Single-residue edits to an antibody Fv modelled against a bacterial Mor transcription activator domain-containing protein

The starting design is an antibody Fv that sits against a largely helical face of its target, a bacterial Mor transcription activator domain-containing protein. All structures and outcomes described here are computed rather than measured, and real binding may differ.

Target sequence: MDLSHSWGKGYDPVHELMRAIILRAVEDYNSKGELKEEAIEYMNSEEEEYIFSFRAICRRFGFDPDKTRYAIMNAQHRISTRRRAA

Starting design: VH: EVQLVQSGAEVKKPGSSVKVSCKASGGSLSSYAYSWVRQAPGQGLEWMGGIIPFIGRANYAQKFQGRVTITADESTSTAYMELSSLRSEDTAVYYCARIGRGLDEGLESWGQGTLVTVSS VL: NFMLTQPHSVSESPGKTVTISCTRSSGSSGGLLFYWYQQRPGSAPTTVIYRDNKRASGVPDRFSGSIDSSSNSASLTISGLKTEDEADYYCQSLDISLLLRVFGGGTKLTVL

Backbone model:
Amino acid sequence: MDLSHSWGKGYDPVHELMRAIILRAVEDYNSKGELKEEAIEYMNSEEEEYIFSFRAICRRFGFDPDKTRYAIMNAQHRISTRRRAA
Amino acid sequence: EVQLVQSGAEVKKPGSSVKVSCKASGGSLSSYAYSWVRQAPGQGLEWMGGIIPFIGRANYAQKFQGRVTITADESTSTAYMELSSLRSEDTAVYYCARIGRGLDEGLESWGQGTLVTVSS
Amino acid sequence: NFMLTQPHSVSESPGKTVTISCTRSSGSSGGLLFYWYQQRPGSAPTTVIYRDNKRASGVPDRFSGSIDSSSNSASLTISGLKTEDEADYYCQSLDISLLLRVFGGGTKLTVL
């Protein structure tokens, strides 16, 4: 399914949303309480068919989901996945 | 568990605007997506639009395009819905609702609703 | 641009099974995800089914969702009906590419 058409010309909003979801999970994992717990559940999910699942997004960008989760959970400092505004 | 607390009931005149607030307790507003849904007396649910604060994007149902504005204030963990050019048929209970991470769980946490009455 | 049509009301006896339909008025069913909500009088809605056939947390397994692409419809099935199931039920579609949602008109379930 080609989702890029629905978000306008000149960029791929679905890929930008995928990146934003991962970035938010990283930020929440590095926080406390409910947000951290929910980020852990999201990253540990075995769901792979849903387009915005952690595993599907990792595969879409060419990353191994298990290695990516390990790197996020074991970083000595926050991993930045944010893109700078142009 | 997050609670969504909405502003109180309002009585408005036709042609005016209303701005309803929805404060998310217990969590960051920017971690989730939110929808606004209304229900006129004795009628069904109607989706008005939503916002994804972590990408700064709002989407609106075509029926409300041009009359509704949905925004978020991250510093106060509060979402807003403003509906302009009010008519009597806009009398309804207005709900905010949270969508879970990954946008896959539907409208899970609902505010208590805000009654907006439009009368002359 | 399209509507989701539900029966206005359905009724059935405790212990029986009911199916509530949700039919798209036009266009293809491709690219949509379907959700079901329960609303009791005086309360905000709660999610029952998400992404076509997944039960929300805490929802009994007697609730199930299904899709029939050939008829452009989604269905909510409730088996072993209980009196506490008496409520209004709404289907909702999500167009994931547009991030737009549409509600059906709602169905009043009466458990006699």

Residues are numbered sequentially along each chain, not by an antibody scheme. Heavy-chain CDR-H1 meets target Arg24, Asp28, Leu35 and Glu38, while CDR-H2 covers the nonpolar target residues Leu17, Ala20 and Ile21. CDR-H3 reaches from target Asp28 and Tyr42 to the loop bearing Tyr50 and Phe52. The light chain also meets this loop, along with target Trp7 and Leu17. Each variant is compared with the baseline, the best design so far.

Variant 1. Heavy-chain R101I is a predicted loss for binding and is set aside. In CDR-H3, Arg101 forms a salt bridge with target Asp28 and lies against target Tyr42. Isoleucine has neither the charge nor the reach for that pairing, which may be why the variant cannot be placed reliably on the target.

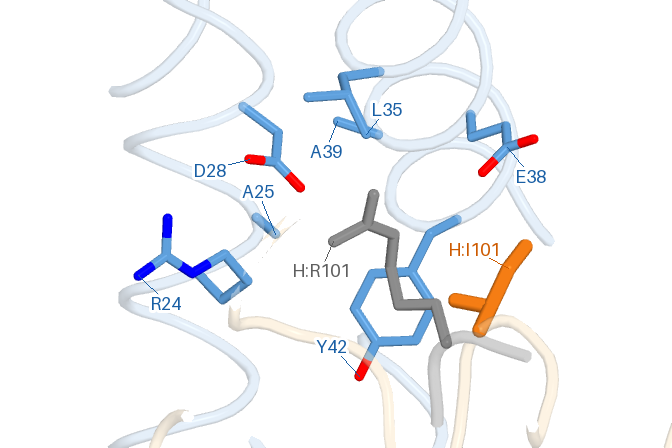
Heavy-chain R101I is laid onto the earlier pose, with the old side chain in gray, the new one in orange and target residues including Asp28 and Tyr42 in blue. Only one of the repeated predictions is pictured each time, with dashes for its possible hydrogen bonds; the text goes by what most predictions agree on, which may be fewer bonds.

Variant 2. For heavy-chain L103H, predicted affinity stays about level, and the baseline is unchanged. Histidine keeps this CDR-H3 position's backbone hydrogen bond to target Tyr50 but gives up leucine's contacts with target Leu17 and Phe52. As the binder shifts, heavy-chain Phe54 trades target Leu17 and Ile21 for Leu23, and heavy-chain Ile55 reaches target Ala20. The gains may offset the losses.

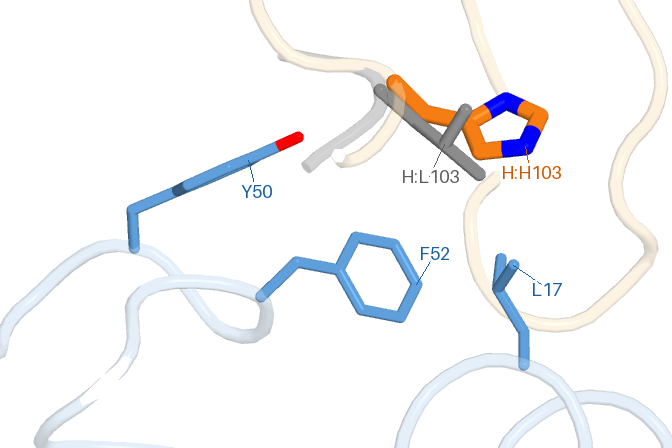
Heavy-chain L103H is shown with target Leu17, Tyr50 and Phe52.

Variant 3. Following heavy-chain L103G, the complex is predicted to be less stable, so the baseline stands. Glycine removes the side chain that touches target Leu17 and Phe52, and no dependable binding arrangement emerges. Since histidine is tolerated without those contacts, the cost may come from added loop flexibility or lost bulk in this setting.

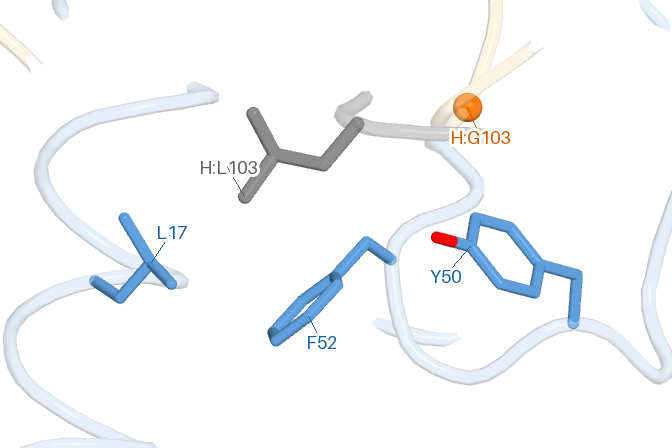
Heavy-chain L103G is laid onto the earlier pose beside target Leu17, Tyr50 and Phe52.

Variant 4. Light-chain L98S counts as a setback for predicted binding and is dropped. Leu98, in CDR-L3, has no consistent contact with the target, and the serine variant's placement is uncertain. The contacts do not explain this result, although leucine might help shape the loop.

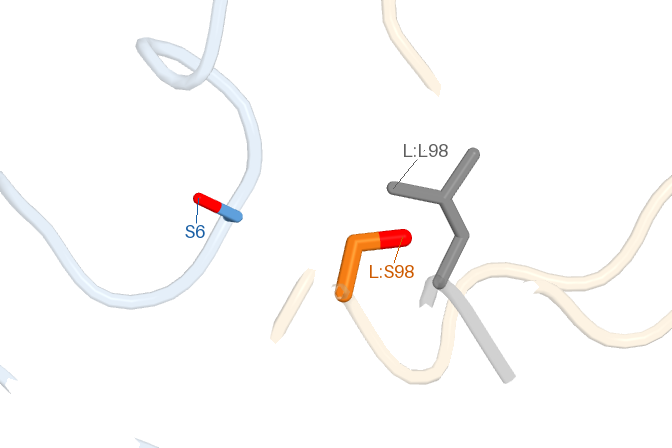
Light-chain L98S is shown with target Ser6.

Variant 5. With light-chain S97V, computed affinity falls, and serine is retained. The backbone of this CDR-L3 residue hydrogen-bonds to target Trp7, whereas the variant has no well-defined position on the target. Valine could make the same bond in principle, so its branched side chain may instead disturb the local loop conformation.

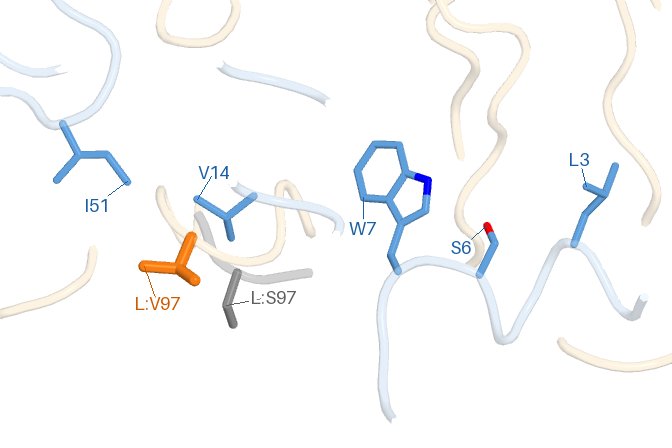
Light-chain S97V is shown among target residues including Ser6, Trp7 and Val14.

Variant 6. After heavy-chain S31L, the modelled complex is less stable, and the edit is discarded. Ser31, in CDR-H1, rests against target Arg24 and hydrogen-bonds to target Asp28. The variant's contacts cannot be assigned with confidence, but a larger side chain with no hydroxyl plausibly fits this charged patch poorly.

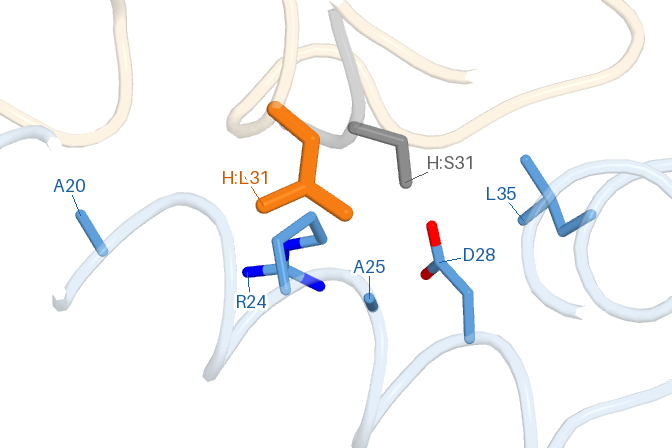
Heavy-chain S31L is laid onto the earlier pose near target Arg24, Asp28 and Leu35.

Variant 7. Heavy-chain G102I is a predicted gain for binding and joins the baseline. Gly102, in CDR-H3, offers only a backbone hydrogen bond to target Tyr50, while isoleucine instead settles against target Ile21 and Tyr42. Heavy-chain Ile52 and Phe54 lose contact with target Leu17, and heavy-chain Arg101 leaves target Tyr42. Burying a hydrophobic side chain between the target helices appears to outweigh these losses.

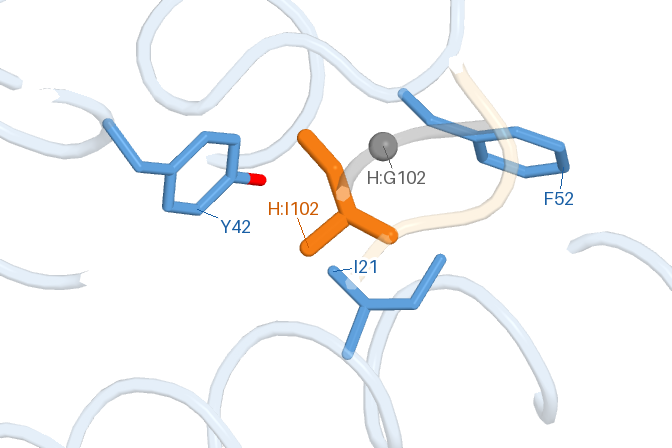
Heavy-chain G102I is shown with target Ile21, Tyr42 and Phe52.

Variant 8. For heavy-chain I102R, predicted affinity falls sharply, so isoleucine stays. Its contacts with target Ile21 and Tyr42 give way to an interface too uncertain to describe. Although target Asp28 and Glu38 lie nearby, the site seems to suit a compact nonpolar group much better than a long, charged one that is costly to bury.

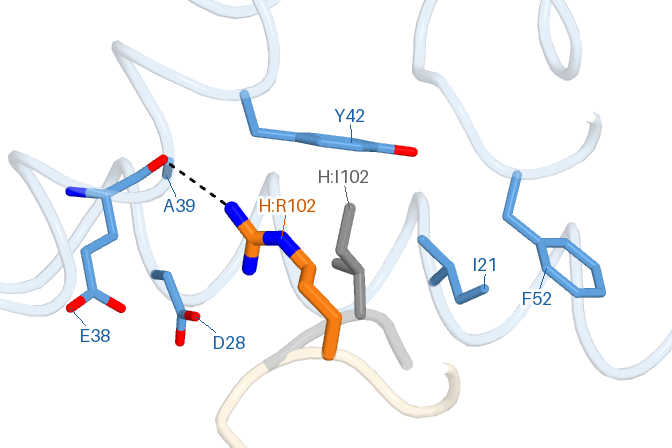
Heavy-chain I102R is shown among target residues including Ile21, Asp28, Glu38 and Tyr42.

Variant 9. Following heavy-chain F54S, the complex is expected to be less stable, and the edit is not kept. The CDR-H2 phenylalanine covers target Ala20 and Ile21, whereas serine finds no lasting partner. Heavy-chain Ile52 regains target Leu17 and heavy-chain Leu103 regains target Phe52, but these contacts apparently cannot replace an aromatic ring on the nonpolar helix surface.

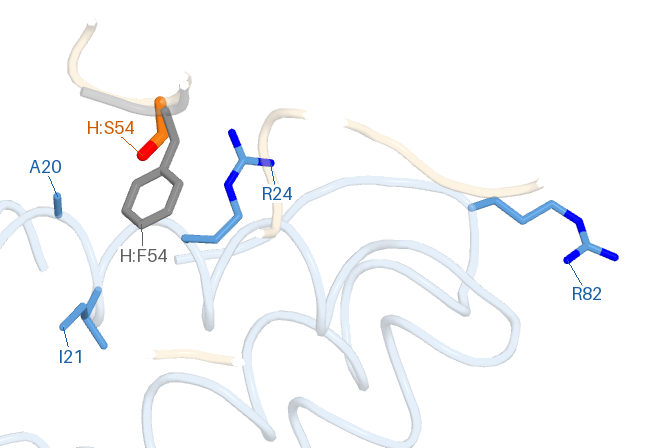
Heavy-chain F54S is shown with target Ala20, Ile21, Arg24 and Arg82.

Variant 10. Light-chain R51I amounts to a large predicted loss for binding and is rejected. From CDR-L2, Arg51 both forms a salt bridge with target Glu47 and lies against target Tyr50. Isoleucine is uncharged and shorter, so it probably forfeits both interactions, though the variant yields no trustworthy geometry to confirm this.

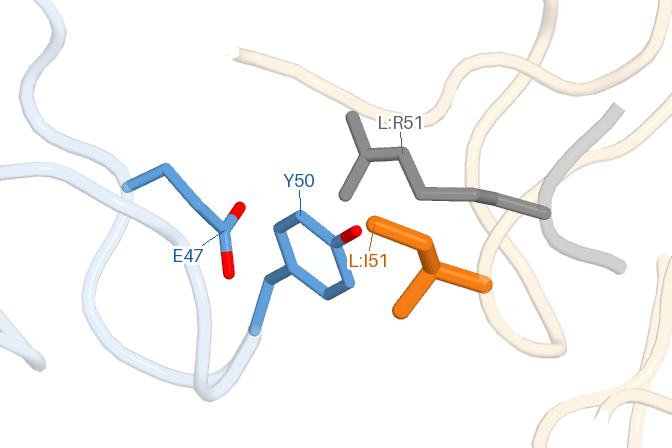
Light-chain R51I is shown with target Glu47 and Tyr50.

Variant 11. With heavy-chain L103G, now made beside Ile102, predicted affinity rises sharply, and the variant becomes the baseline. Glycine gives up leucine's contact with target Leu17 but keeps the backbone hydrogen bond to target Tyr50, and the binder repositions. Heavy-chain Tyr32 moves from target Leu35 and Glu38 to Arg24, heavy-chain Phe54 gains target Leu23 and Arg83, and heavy-chain Ser31 loses its hydrogen bond to target Asp28. The same edit is unfavorable in variant 3, which differs only at heavy-chain position 102. A reasonable inference is that flexibility helps the loop settle once Ile102 anchors it, whereas adjacent glycines leave it too loose.

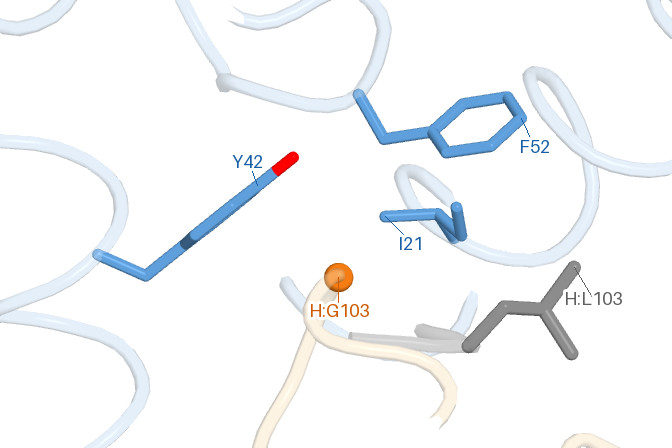
Heavy-chain L103G is shown with the old binder laid onto the new pose, near target Ile21, Tyr42 and Phe52.

Variant 12. After heavy-chain R101P, the computed complex is far less stable, and arginine is retained. In the current baseline, Arg101 forms salt bridges with target Glu38 and Glu41. Proline removes the charge and constrains the CDR-H3 backbone, and either change could account for the lack of a clear binding mode. Together with R101I, this suggests that a positive charge matters here even as its acidic partners change.

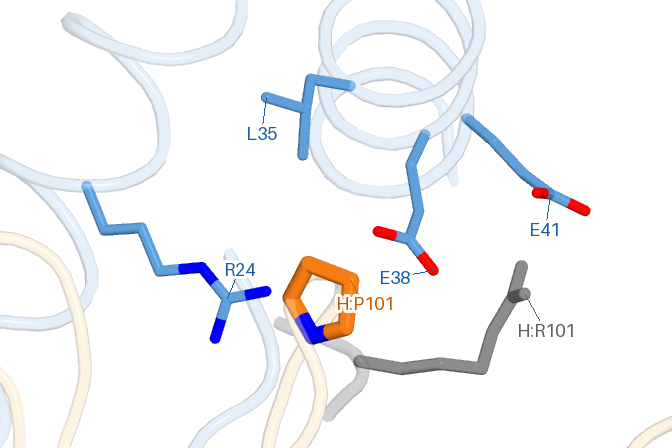
Heavy-chain R101P is laid onto the earlier pose beside target Arg24, Leu35, Glu38 and Glu41.

Variant 13. Heavy-chain R57V is a major setback for predicted binding and is dropped. Arg57, in CDR-H2, now lies against target Tyr11, while the valine variant cannot be positioned with any certainty. Arginine's long chain and flat, charged tip suit an aromatic neighbor, and valine is probably too short to substitute. Losing a positive charge near target Glu16 may also contribute.

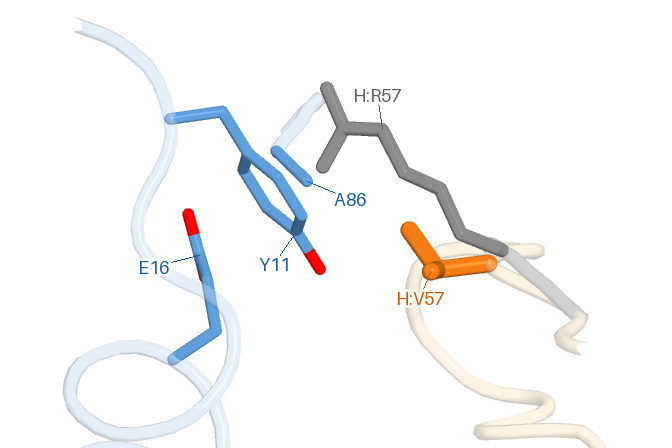
Heavy-chain R57V is laid onto the earlier pose beside target Tyr11, Glu16 and Ala86.

Variant 14. For light-chain L94F, modelled affinity rises, and the edit is carried forward. Leu94, in CDR-L3, does not consistently reach the target, but phenylalanine meets target Phe52. Elsewhere, target Arg83 loses its contact with heavy-chain Phe54 and its salt bridge with heavy-chain Glu74. The new aromatic pairing appears to be worth more than those interactions.

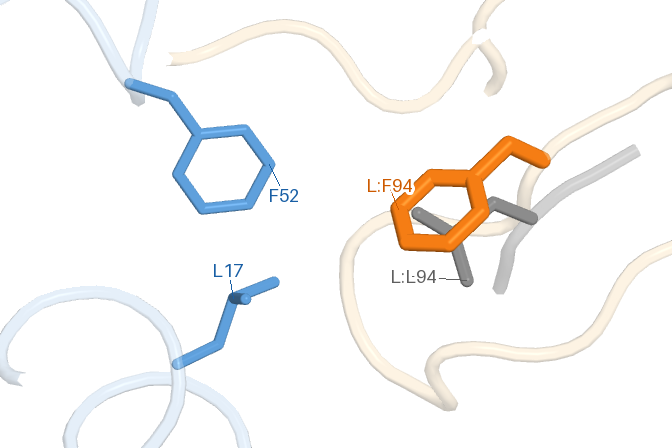
Light-chain L94F is shown with target Leu17 and Phe52.

Variant 15. Following light-chain L33Y, the complex is predicted to be less stable, so leucine stays. This CDR-L1 leucine rests on target Tyr50, and tyrosine keeps that contact while adding target Ile51. The contacts alone do not account for the decline, though the larger, more polar ring may be harder to accommodate.

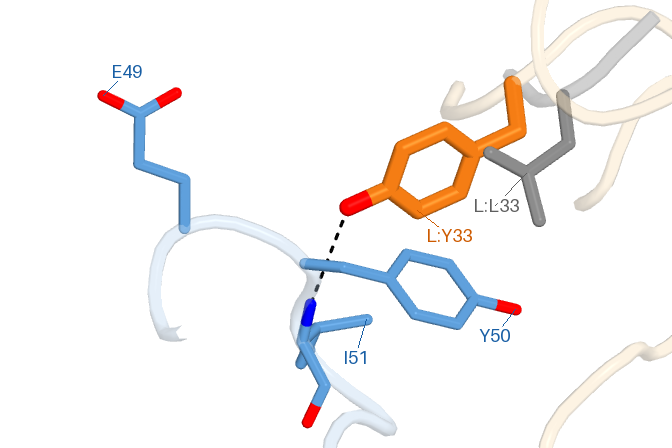
Light-chain L33Y is shown with target Glu49, Tyr50 and Ile51.

Variant 16. Light-chain I96V is roughly neutral for predicted binding and is not adopted. Either residue at this CDR-L3 position touches target Ile51 and Phe52. Both are branched and hydrophobic, and the extra carbon of isoleucine seems to add little.

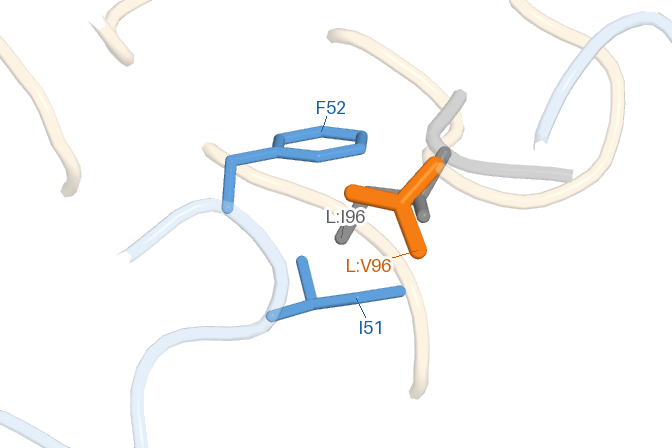
Light-chain I96V is shown with target Ile51 and Phe52.

The best design overall combines heavy-chain G102I+L103G with light-chain L94F. Its predicted binding is far better than that of the starting design, and its interface is modelled with moderate confidence.

Final design: VH: EVQLVQSGAEVKKPGSSVKVSCKASGGSLSSYAYSWVRQAPGQGLEWMGGIIPFIGRANYAQKFQGRVTITADESTSTAYMELSSLRSEDTAVYYCARIGRIGDEGLESWGQGTLVTVSS VL: NFMLTQPHSVSESPGKTVTISCTRSSGSSGGLLFYWYQQRPGSAPTTVIYRDNKRASGVPDRFSGSIDSSSNSASLTISGLKTEDEADYYCQSFDISLLLRVFGGGTKLTVL

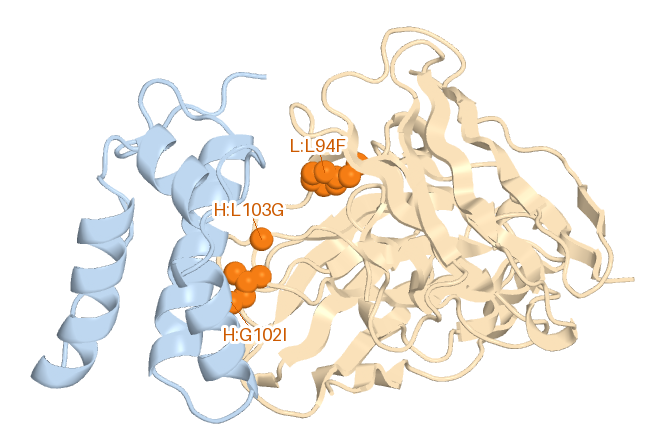
The whole final complex is shown with the target in pale blue, the binder in pale orange and the side chains that differ from the start as orange spheres.

Against this target, the predictions favor a hydrophobic anchor at heavy-chain position 102, where isoleucine ends up among target Arg24, Ala25, Asp28, Ala39 and Tyr42. Glycine is favored at heavy-chain position 103, whose backbone bonds to target Tyr50, but only with that anchor present. Aromatic rings suit heavy-chain position 54, against target Leu23, and light-chain position 94, against target Phe52. Aliphatic side chains serve the rest of that target loop, with leucine at light-chain position 33 and either isoleucine or valine at light-chain position 96.

Around these nonpolar contacts, the predictions favor keeping arginines near the target's acidic and tyrosine residues. Light-chain Arg51 pairs with target Glu47 and Tyr50, and heavy-chain Arg57 with target Glu16 and Tyr11. Heavy-chain Arg101 is also preferred to both replacements tried, although it is not among the final contacts. The changes to avoid are nonpolar replacements for these arginines, arginine at the anchor, a small polar residue at heavy-chain position 54, and added bulk at heavy-chain Ser31 or light-chain Leu33 and Ser97. Light-chain Leu98 is also predicted to serve better than serine, despite having no consistent target contact.